Engineer: What surface does this minibinder cover on its target, an ATP-dependent zinc protease from Algiphilus?

The target sequence, possibly a single domain: MLCLRRPGGRNRMDQDFKAPVAPVDSILRVGWREWARLPDILHKPVRAKMDTGARTSALAATHIRLRDDQVYFRAVGQGHESHAPLHDERWVTDAGGHRELRPVILTTLEVGGYRAAVEVSLTGRRGLRYRLLVGRSSMAGHFCVDPQASYLLSDS

The starting binder: MTDEEFRKRALEFIKYAEKYAPAMGESFRKSLNILKVAREQLLAMTGEEHRDQRRRIQRKFARQARSMMRAIRRFRRRMRRRGGRRFR

Here is the predicted structure of the unmutated complex.
Amino acid sequence: MLCLRRPGGRNRMDQDFKAPVAPVDSILRVGWREWARLPDILHKPVRAKMDTGARTSALAATHIRLRDDQVYFRAVGQGHESHAPLHDERWVTDAGGHRELRPVILTTLEVGGYRAAVEVSLTGRRGLRYRLLVGRSSMAGHFCVDPQASYLLSDS
Amino acid sequence: MTDEEFRKRALEFIKYAEKYAPAMGESFRKSLNILKVAREQLLAMTGEEHRDQRRRIQRKFARQARSMMRAIRRFRRRMRRRGGRRFR
Repeated sequence: MLCLRRPGGRNRMDQDFKAPVAPVDSILRVGWREWARLPDILHKPVRAKMDTGARTSALAATHIRLRDDQVYFRAVGQGHESHAPLHDERWVTDAGGHRELRPVILTTLEVGGYRAAVEVSLTGRRGLRYRLLVGRSSMAGHFCVDPQASYLLSDS
Repeated sequence: MTDEEFRKRALEFIKYAEKYAPAMGESFRKSLNILKVAREQLLAMTGEEHRDQRRRIQRKFARQARSMMRAIRRFRRRMRRRGGRRFR
């Protein structure tokens, strides 16, 4: 059979083998920090820590209050108030062993081309280096974290 | 409930909630869009290896939809009180 020569494409038909090891769903490699968007909350991208040590994602916020099944808050760095349905309330323990009951909202997370509905706890703690921490519940099944890398999904 | 049944009921809820979205506030419209994202995630995750993740997404969807349904019911009660024509 003469499929040995094609202008511009050499034997691509012969290289069509279906390797069973090719993943059906690819896991995205991310650095330990990435640019992320929360399009329903923040006007601009924010630096996010890809935090395998935390189960639930966290967003730094002020003026957090509950009213009529809604959570009202101001994400750090925003001049406006946001609100969303109270999705859950969850005890969260920080690295120092302090426990805090936090409201949790459901929102859209975007990192590179990946979009997902994720749970995000709201925290009033000050001094966080990263205003958004992306926890394991937001990463599982979709990301693996390279501890040596930063901003792998941010193209020029 | 089977994955197929969940996907069908999720679409039905989204269509139902869309009928109310013009009369609701921005938070309700954002919640509806978030549920659409969750449904698209479920449509992409059909293999057995994704079963646990699908169940987590289904739970998130259901919890948010219940909150939205409460908001719809509250809105409907207010509209009946305001928009009802009463004889004195």

Analyst: Its second and third helices lie across several target strands and nearby loops, a surface mixing nonpolar side chains with histidines and charged residues. All the structures and binding effects we discuss are computed, not measured.

Engineer: Is the binder's His50Tyr mutant expected to keep, gain or lose binding?

Analyst: Likely to keep it, so the starting design remains the current lead. His50, on helix 3, only grazes target Asp25. Tyrosine also brushes target Ser26 and Gly141, apparently too lightly to matter.

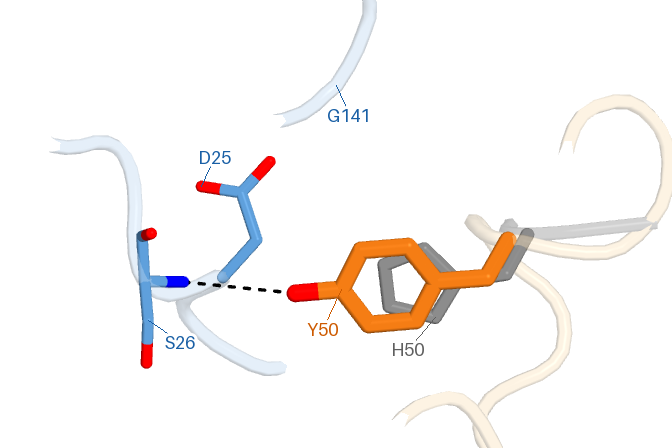
His50Tyr, with the old side chain gray, the new one orange, and target Asp25, Ser26 and Gly141 blue. In every panel, a dashed line is a polar contact in that particular model; some don't hold up in repeat predictions, and the text doesn't count them.

Engineer: Would Gln53Arg disrupt binding?

Analyst: No, predicted binding looks undisturbed. Gln53, on helix 3, skims target Ala140 and His142. Arginine rests against target Gly141 and hydrogen-bonds to its backbone, and the binder shifts, but with no net advantage the current lead stays.

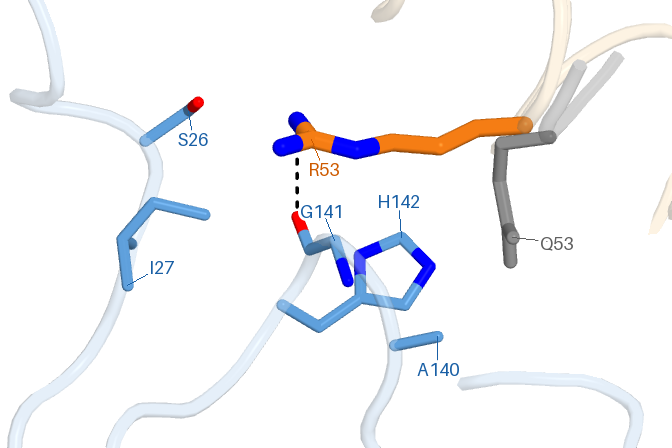
Gln53Arg with target Ala140, Gly141 and His142.

Engineer: Does Gln41Thr reduce the binder's hold on the target?

Analyst: Yes, the predicted hold is greatly reduced. Gln41, on helix 2, lies against target Ala116 and hydrogen-bonds to the backbone of target Ala117. The mutant has no reliable placement, perhaps because threonine is too short to make that bond.

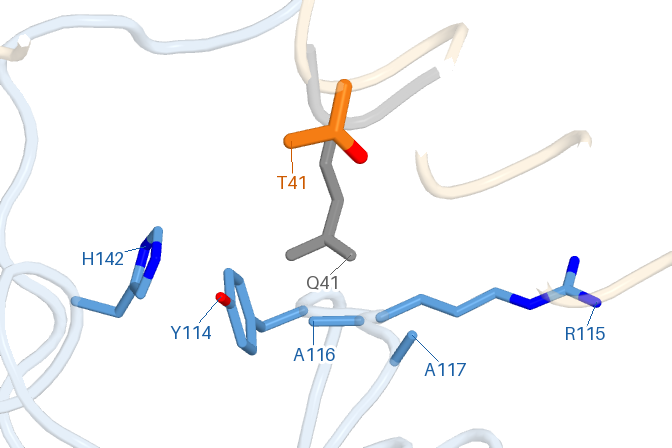
Gln41Thr with target Arg115, Ala116 and Ala117.

Engineer: True or false: relative to the current lead, Leu35Glu would favor binding.

Analyst: False; it is predicted to disfavor binding strongly, leaving the binder's position uncertain. Leu35, on helix 2, only brushes target Leu106, so its target contacts don't explain the loss. A charge here may disturb the binder's own packing.

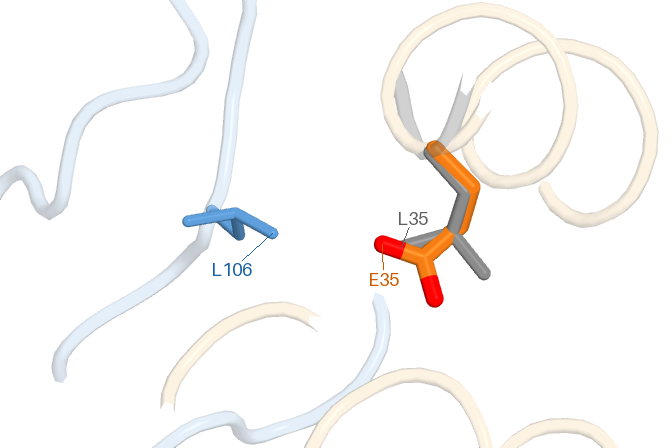
Leu35Glu laid onto the current lead's pose, with target Leu106.

Engineer: Tell me if Gln53Tyr compromises binding.

Analyst: Yes, modelled binding is compromised. Tyrosine turns glutamine's light touch on target His142 into packing and a hydrogen bond. However, the binder shifts and its Lys60 loses a hydrogen bond to the backbone of target Ala117, so the local gain may cost more elsewhere.

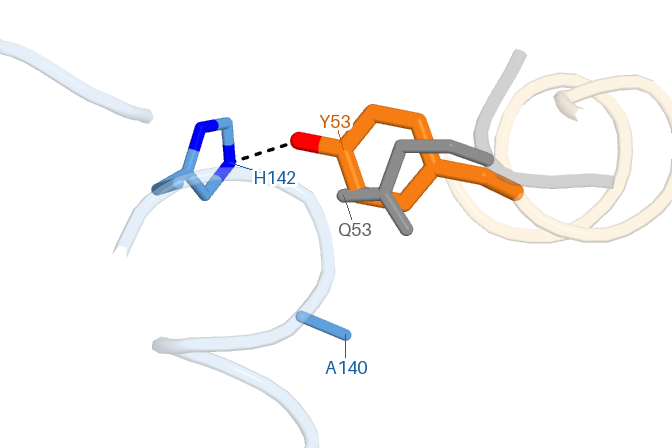
Gln53Tyr with target Ala140 and His142.

Engineer: Rate Val37His: helps, hurts, or neutral?

Analyst: Hurts badly, in the prediction. Val37, on helix 2, nestles against target Arg115 and Ala116. With histidine no convincing complex forms, which suggests the site has no room for a ring.

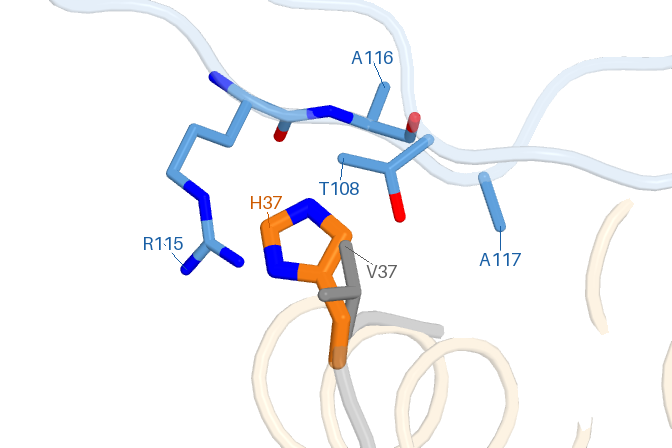
Val37His laid onto the current lead's pose, with target Arg115, Ala116 and Ala117.

Engineer: Should Gln64Tyr keep, gain or lose binding?

Analyst: It is expected to lose a great deal. Gln64, on helix 3, hydrogen-bonds to target His87 and leans on target Leu106. The mutant cannot be placed with confidence; a bulky, rigid ring probably cannot reproduce that fit.

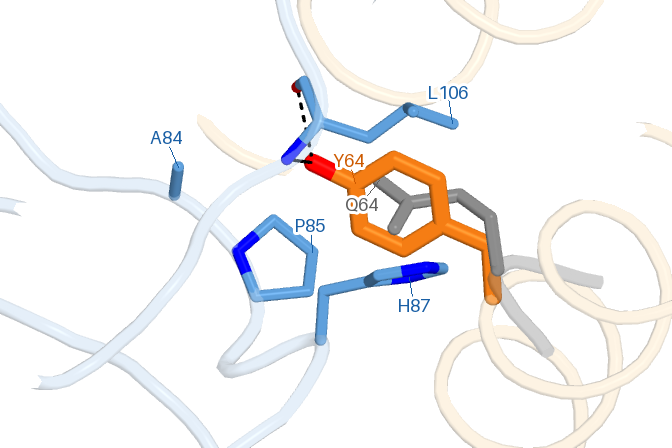
Gln64Tyr with target Pro85, His87 and Leu106.

Engineer: Would Ile34Gln disrupt binding?

Analyst: Yes, predicted binding is severely disrupted. Ile34, on helix 2, sits against target Asp40, Leu106 and Thr107. Glutamine yields no dependable arrangement, plausibly because burying its polar amide beside the target's leucine is costly.

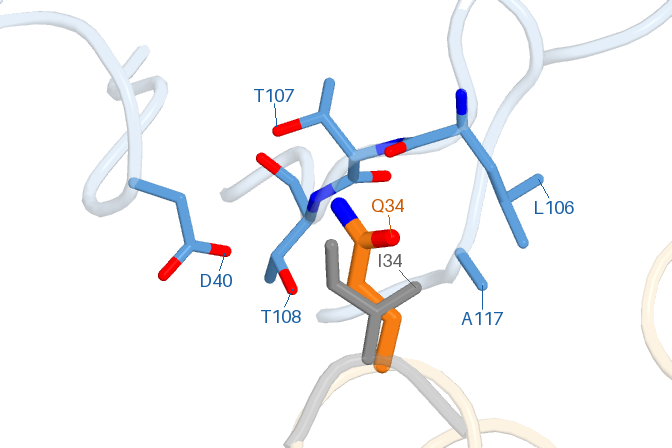
Ile34Gln laid onto the current lead's pose, with target Asp40, Leu106 and Thr107.

Engineer: Does Glu49Phe loosen the binder's hold?

Analyst: Yes, the computed hold is far weaker, with no trustworthy bound position. Glu49, on helix 3, makes only glancing contact with target Val24, so the contacts leave a loss this large unexplained.

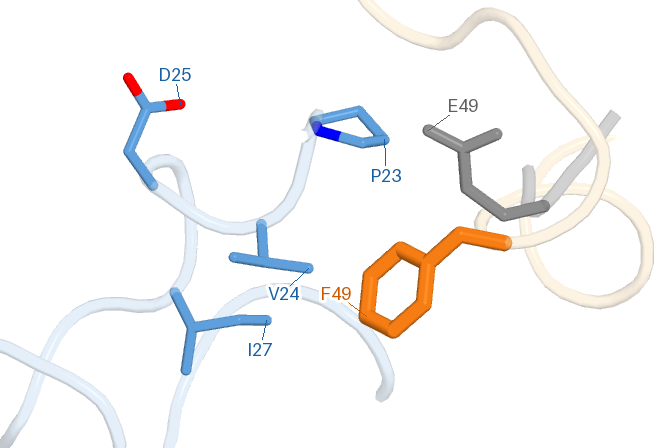
Glu49Phe with target Pro23, Val24 and Asp25.

Engineer: True or false: Ile34Val would favor binding over the current lead.

Analyst: True, by a large predicted margin, and this mutant becomes the current lead. Valine keeps the packing against target Leu106 and Thr107 while trading target Asp40 for Ala117. The binder shifts, its Ser27 gains a hydrogen bond to target His83, and its Ser31 meets target Pro85. Staying nonpolar with one carbon fewer seems to let helix 2 seat better.

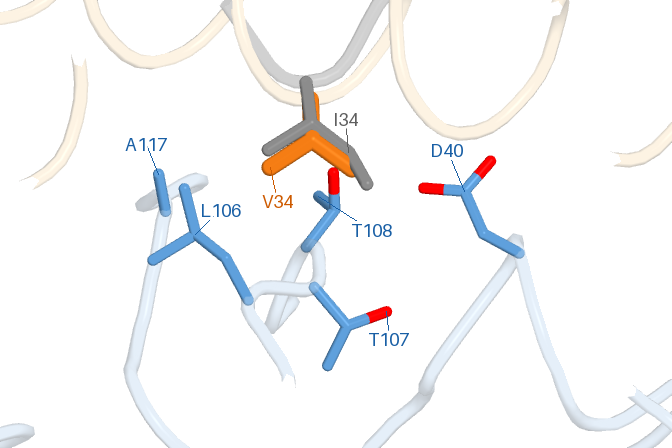
Ile34Val with target Asp40, Leu106, Thr107 and Ala117.

Engineer: Tell me if adding Asn33Ser compromises binding.

Analyst: Yes, it is predicted to. Neither side chain at this helix 2 position touches the target consistently, yet binder Ser27 loses its hydrogen bond to target His83. The effect is presumably indirect.

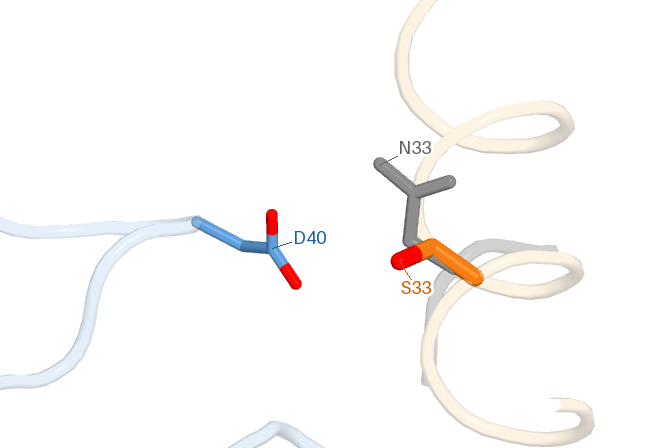
Asn33Ser with target Asp40.

Engineer: Does Val37Trp help, hurt, or make no difference?

Analyst: It hurts predicted binding severely. Valine's fit against target Arg115 and Ala116 gives way to an uncertain complex. Tryptophan is much more hydrophobic than histidine, so size is the likely problem they share.

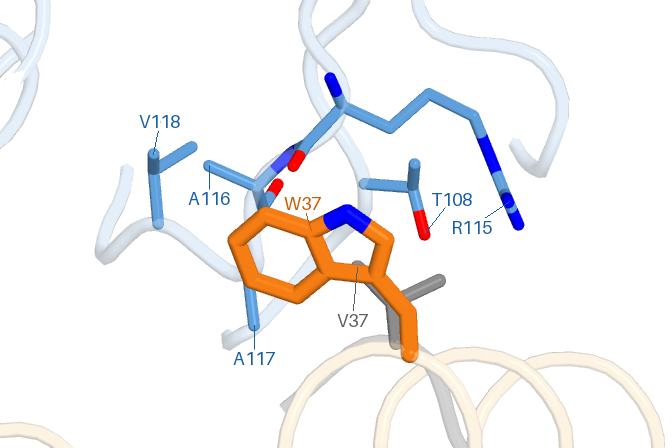
Val37Trp laid onto the current lead's pose, with target Arg115, Ala116 and Ala117.

Engineer: Is Val34His expected to keep, gain or lose binding?

Analyst: Expected to lose heavily. Valine fits against target Leu106, Thr107 and Ala117, whereas histidine leaves the binder without a clear placement. Like glutamine, it is probably too large and polar for this spot.

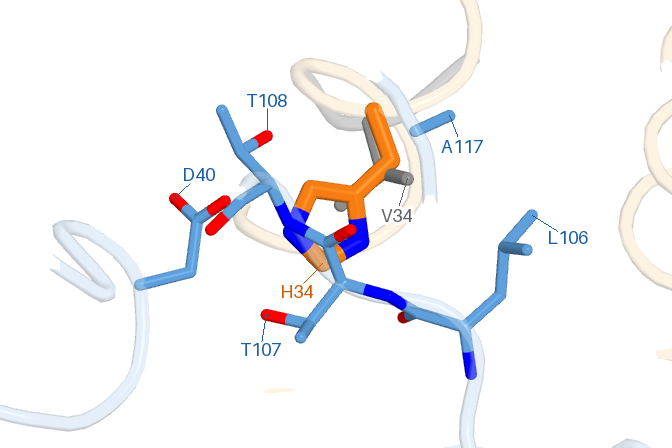
Val34His laid onto the current lead's pose, with target Leu106, Thr107 and Ala117.

Engineer: Would Lys60Met disrupt binding?

Analyst: No, it enhances predicted binding and joins Ile34Val in the current lead. On helix 3, methionine keeps lysine's packing against target Leu106 and Glu119 but gives up the hydrogen bond to target Ala117's backbone. Elsewhere, binder Gln41 and Met45 gain packing against target Val21 and Val24 respectively, and binder Arg56 hydrogen-bonds to the backbone of target Ser137. An uncharged chain may be easier to bury beside the target's leucine.

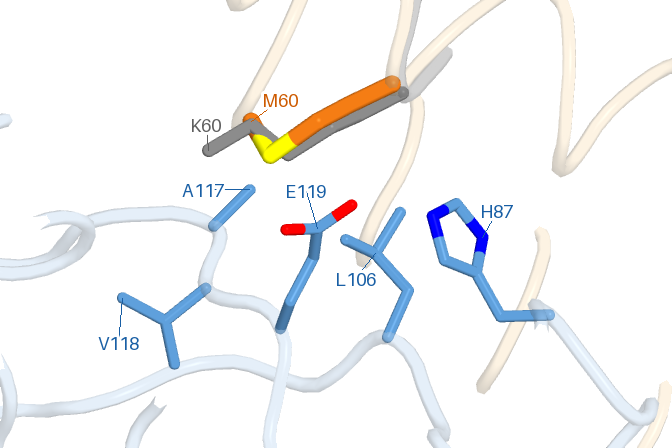
Lys60Met with target Leu106, Ala117 and Glu119.

Engineer: Does His50Ile reduce the binder's hold?

Analyst: Yes, the modelled hold is reduced. In the current lead, His50 rests against target Val24, while isoleucine merely grazes target Gly141. Binder Ser27 also loses its packing and backbone hydrogen bond with target His83, and binder Ser31 its packing against target Pro85, suggesting that the disturbance travels across the interface.

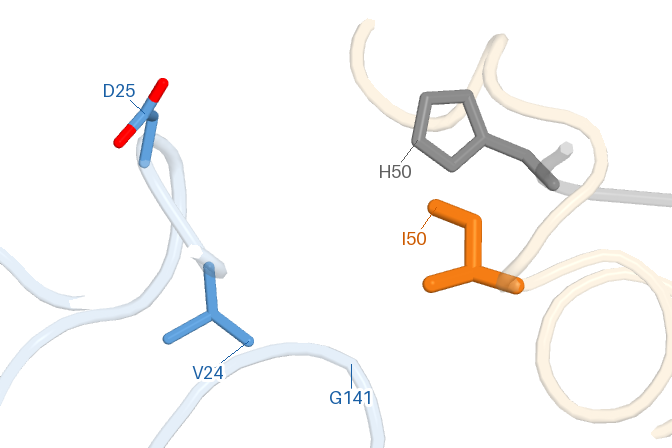
His50Ile with target Val24, Asp25 and Gly141.

Engineer: True or false: relative to the current lead, Arg56Lys would favor binding.

Analyst: False; predicted binding is about the same, so arginine stays. On helix 3, both side chains hydrogen-bond to the backbone of target Ser137, and lysine adds packing against it. Either long, positive side chain seems to serve.

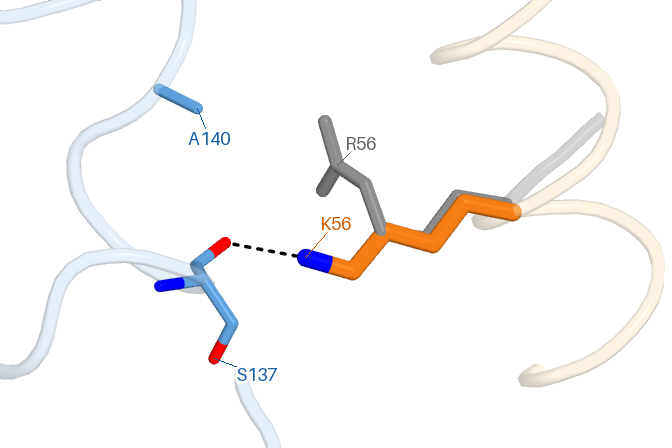
Arg56Lys with target Ser137 and Ala140.

Engineer: Which design comes out best overall?

Analyst: The one carrying Ile34Val and Lys60Met. It is predicted to bind far better than the start, with a confidently modelled interface.

Its sequence: MTDEEFRKRALEFIKYAEKYAPAMGESFRKSLNVLKVAREQLLAMTGEEHRDQRRRIQRMFARQARSMMRAIRRFRRRMRRRGGRRFR

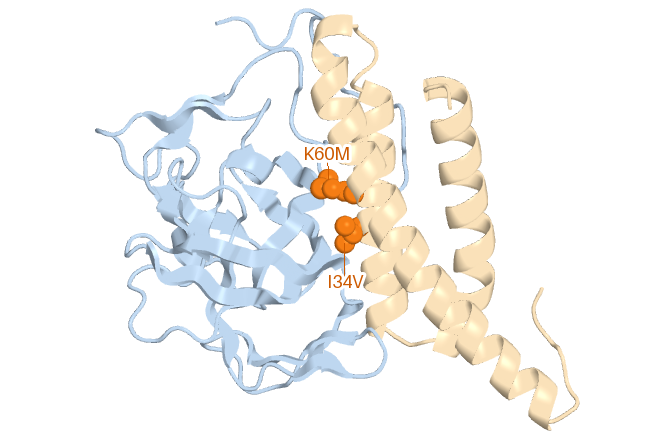
The whole final complex, with the target pale blue, the binder pale orange, and the Ile34Val and Lys60Met side chains as orange spheres.

Engineer: What does this target want from a binder?

Analyst: The predictions favor a close, largely nonpolar fit over the target strands bearing Leu106 and Ala117. That means compact valines at binder positions 34 and 37, and methionine over lysine at 60. They favor glutamine at binder positions 41 and 64, hydrogen-bonding to the target's Ala117 backbone and His87 respectively.

Around that center, binder Ser27 and Ser31 meet target His83 and Pro85. Binder Arg63 forms a salt bridge with target Asp88, as binder Arg70 and Arg74 do with target Asp69, though no edit tests these five positions.

On the binder, the predictions argue against rings at 34, 37 and 64, polar groups at 34, and a shorter side chain at 41. They also favor keeping Asn33, Leu35 and Glu49 despite their sparse target contacts. Positions 50, 53 and 56 tolerate some changes, but isoleucine at 50 and tyrosine at 53 are disfavored, and an added contact there does not by itself improve predicted binding.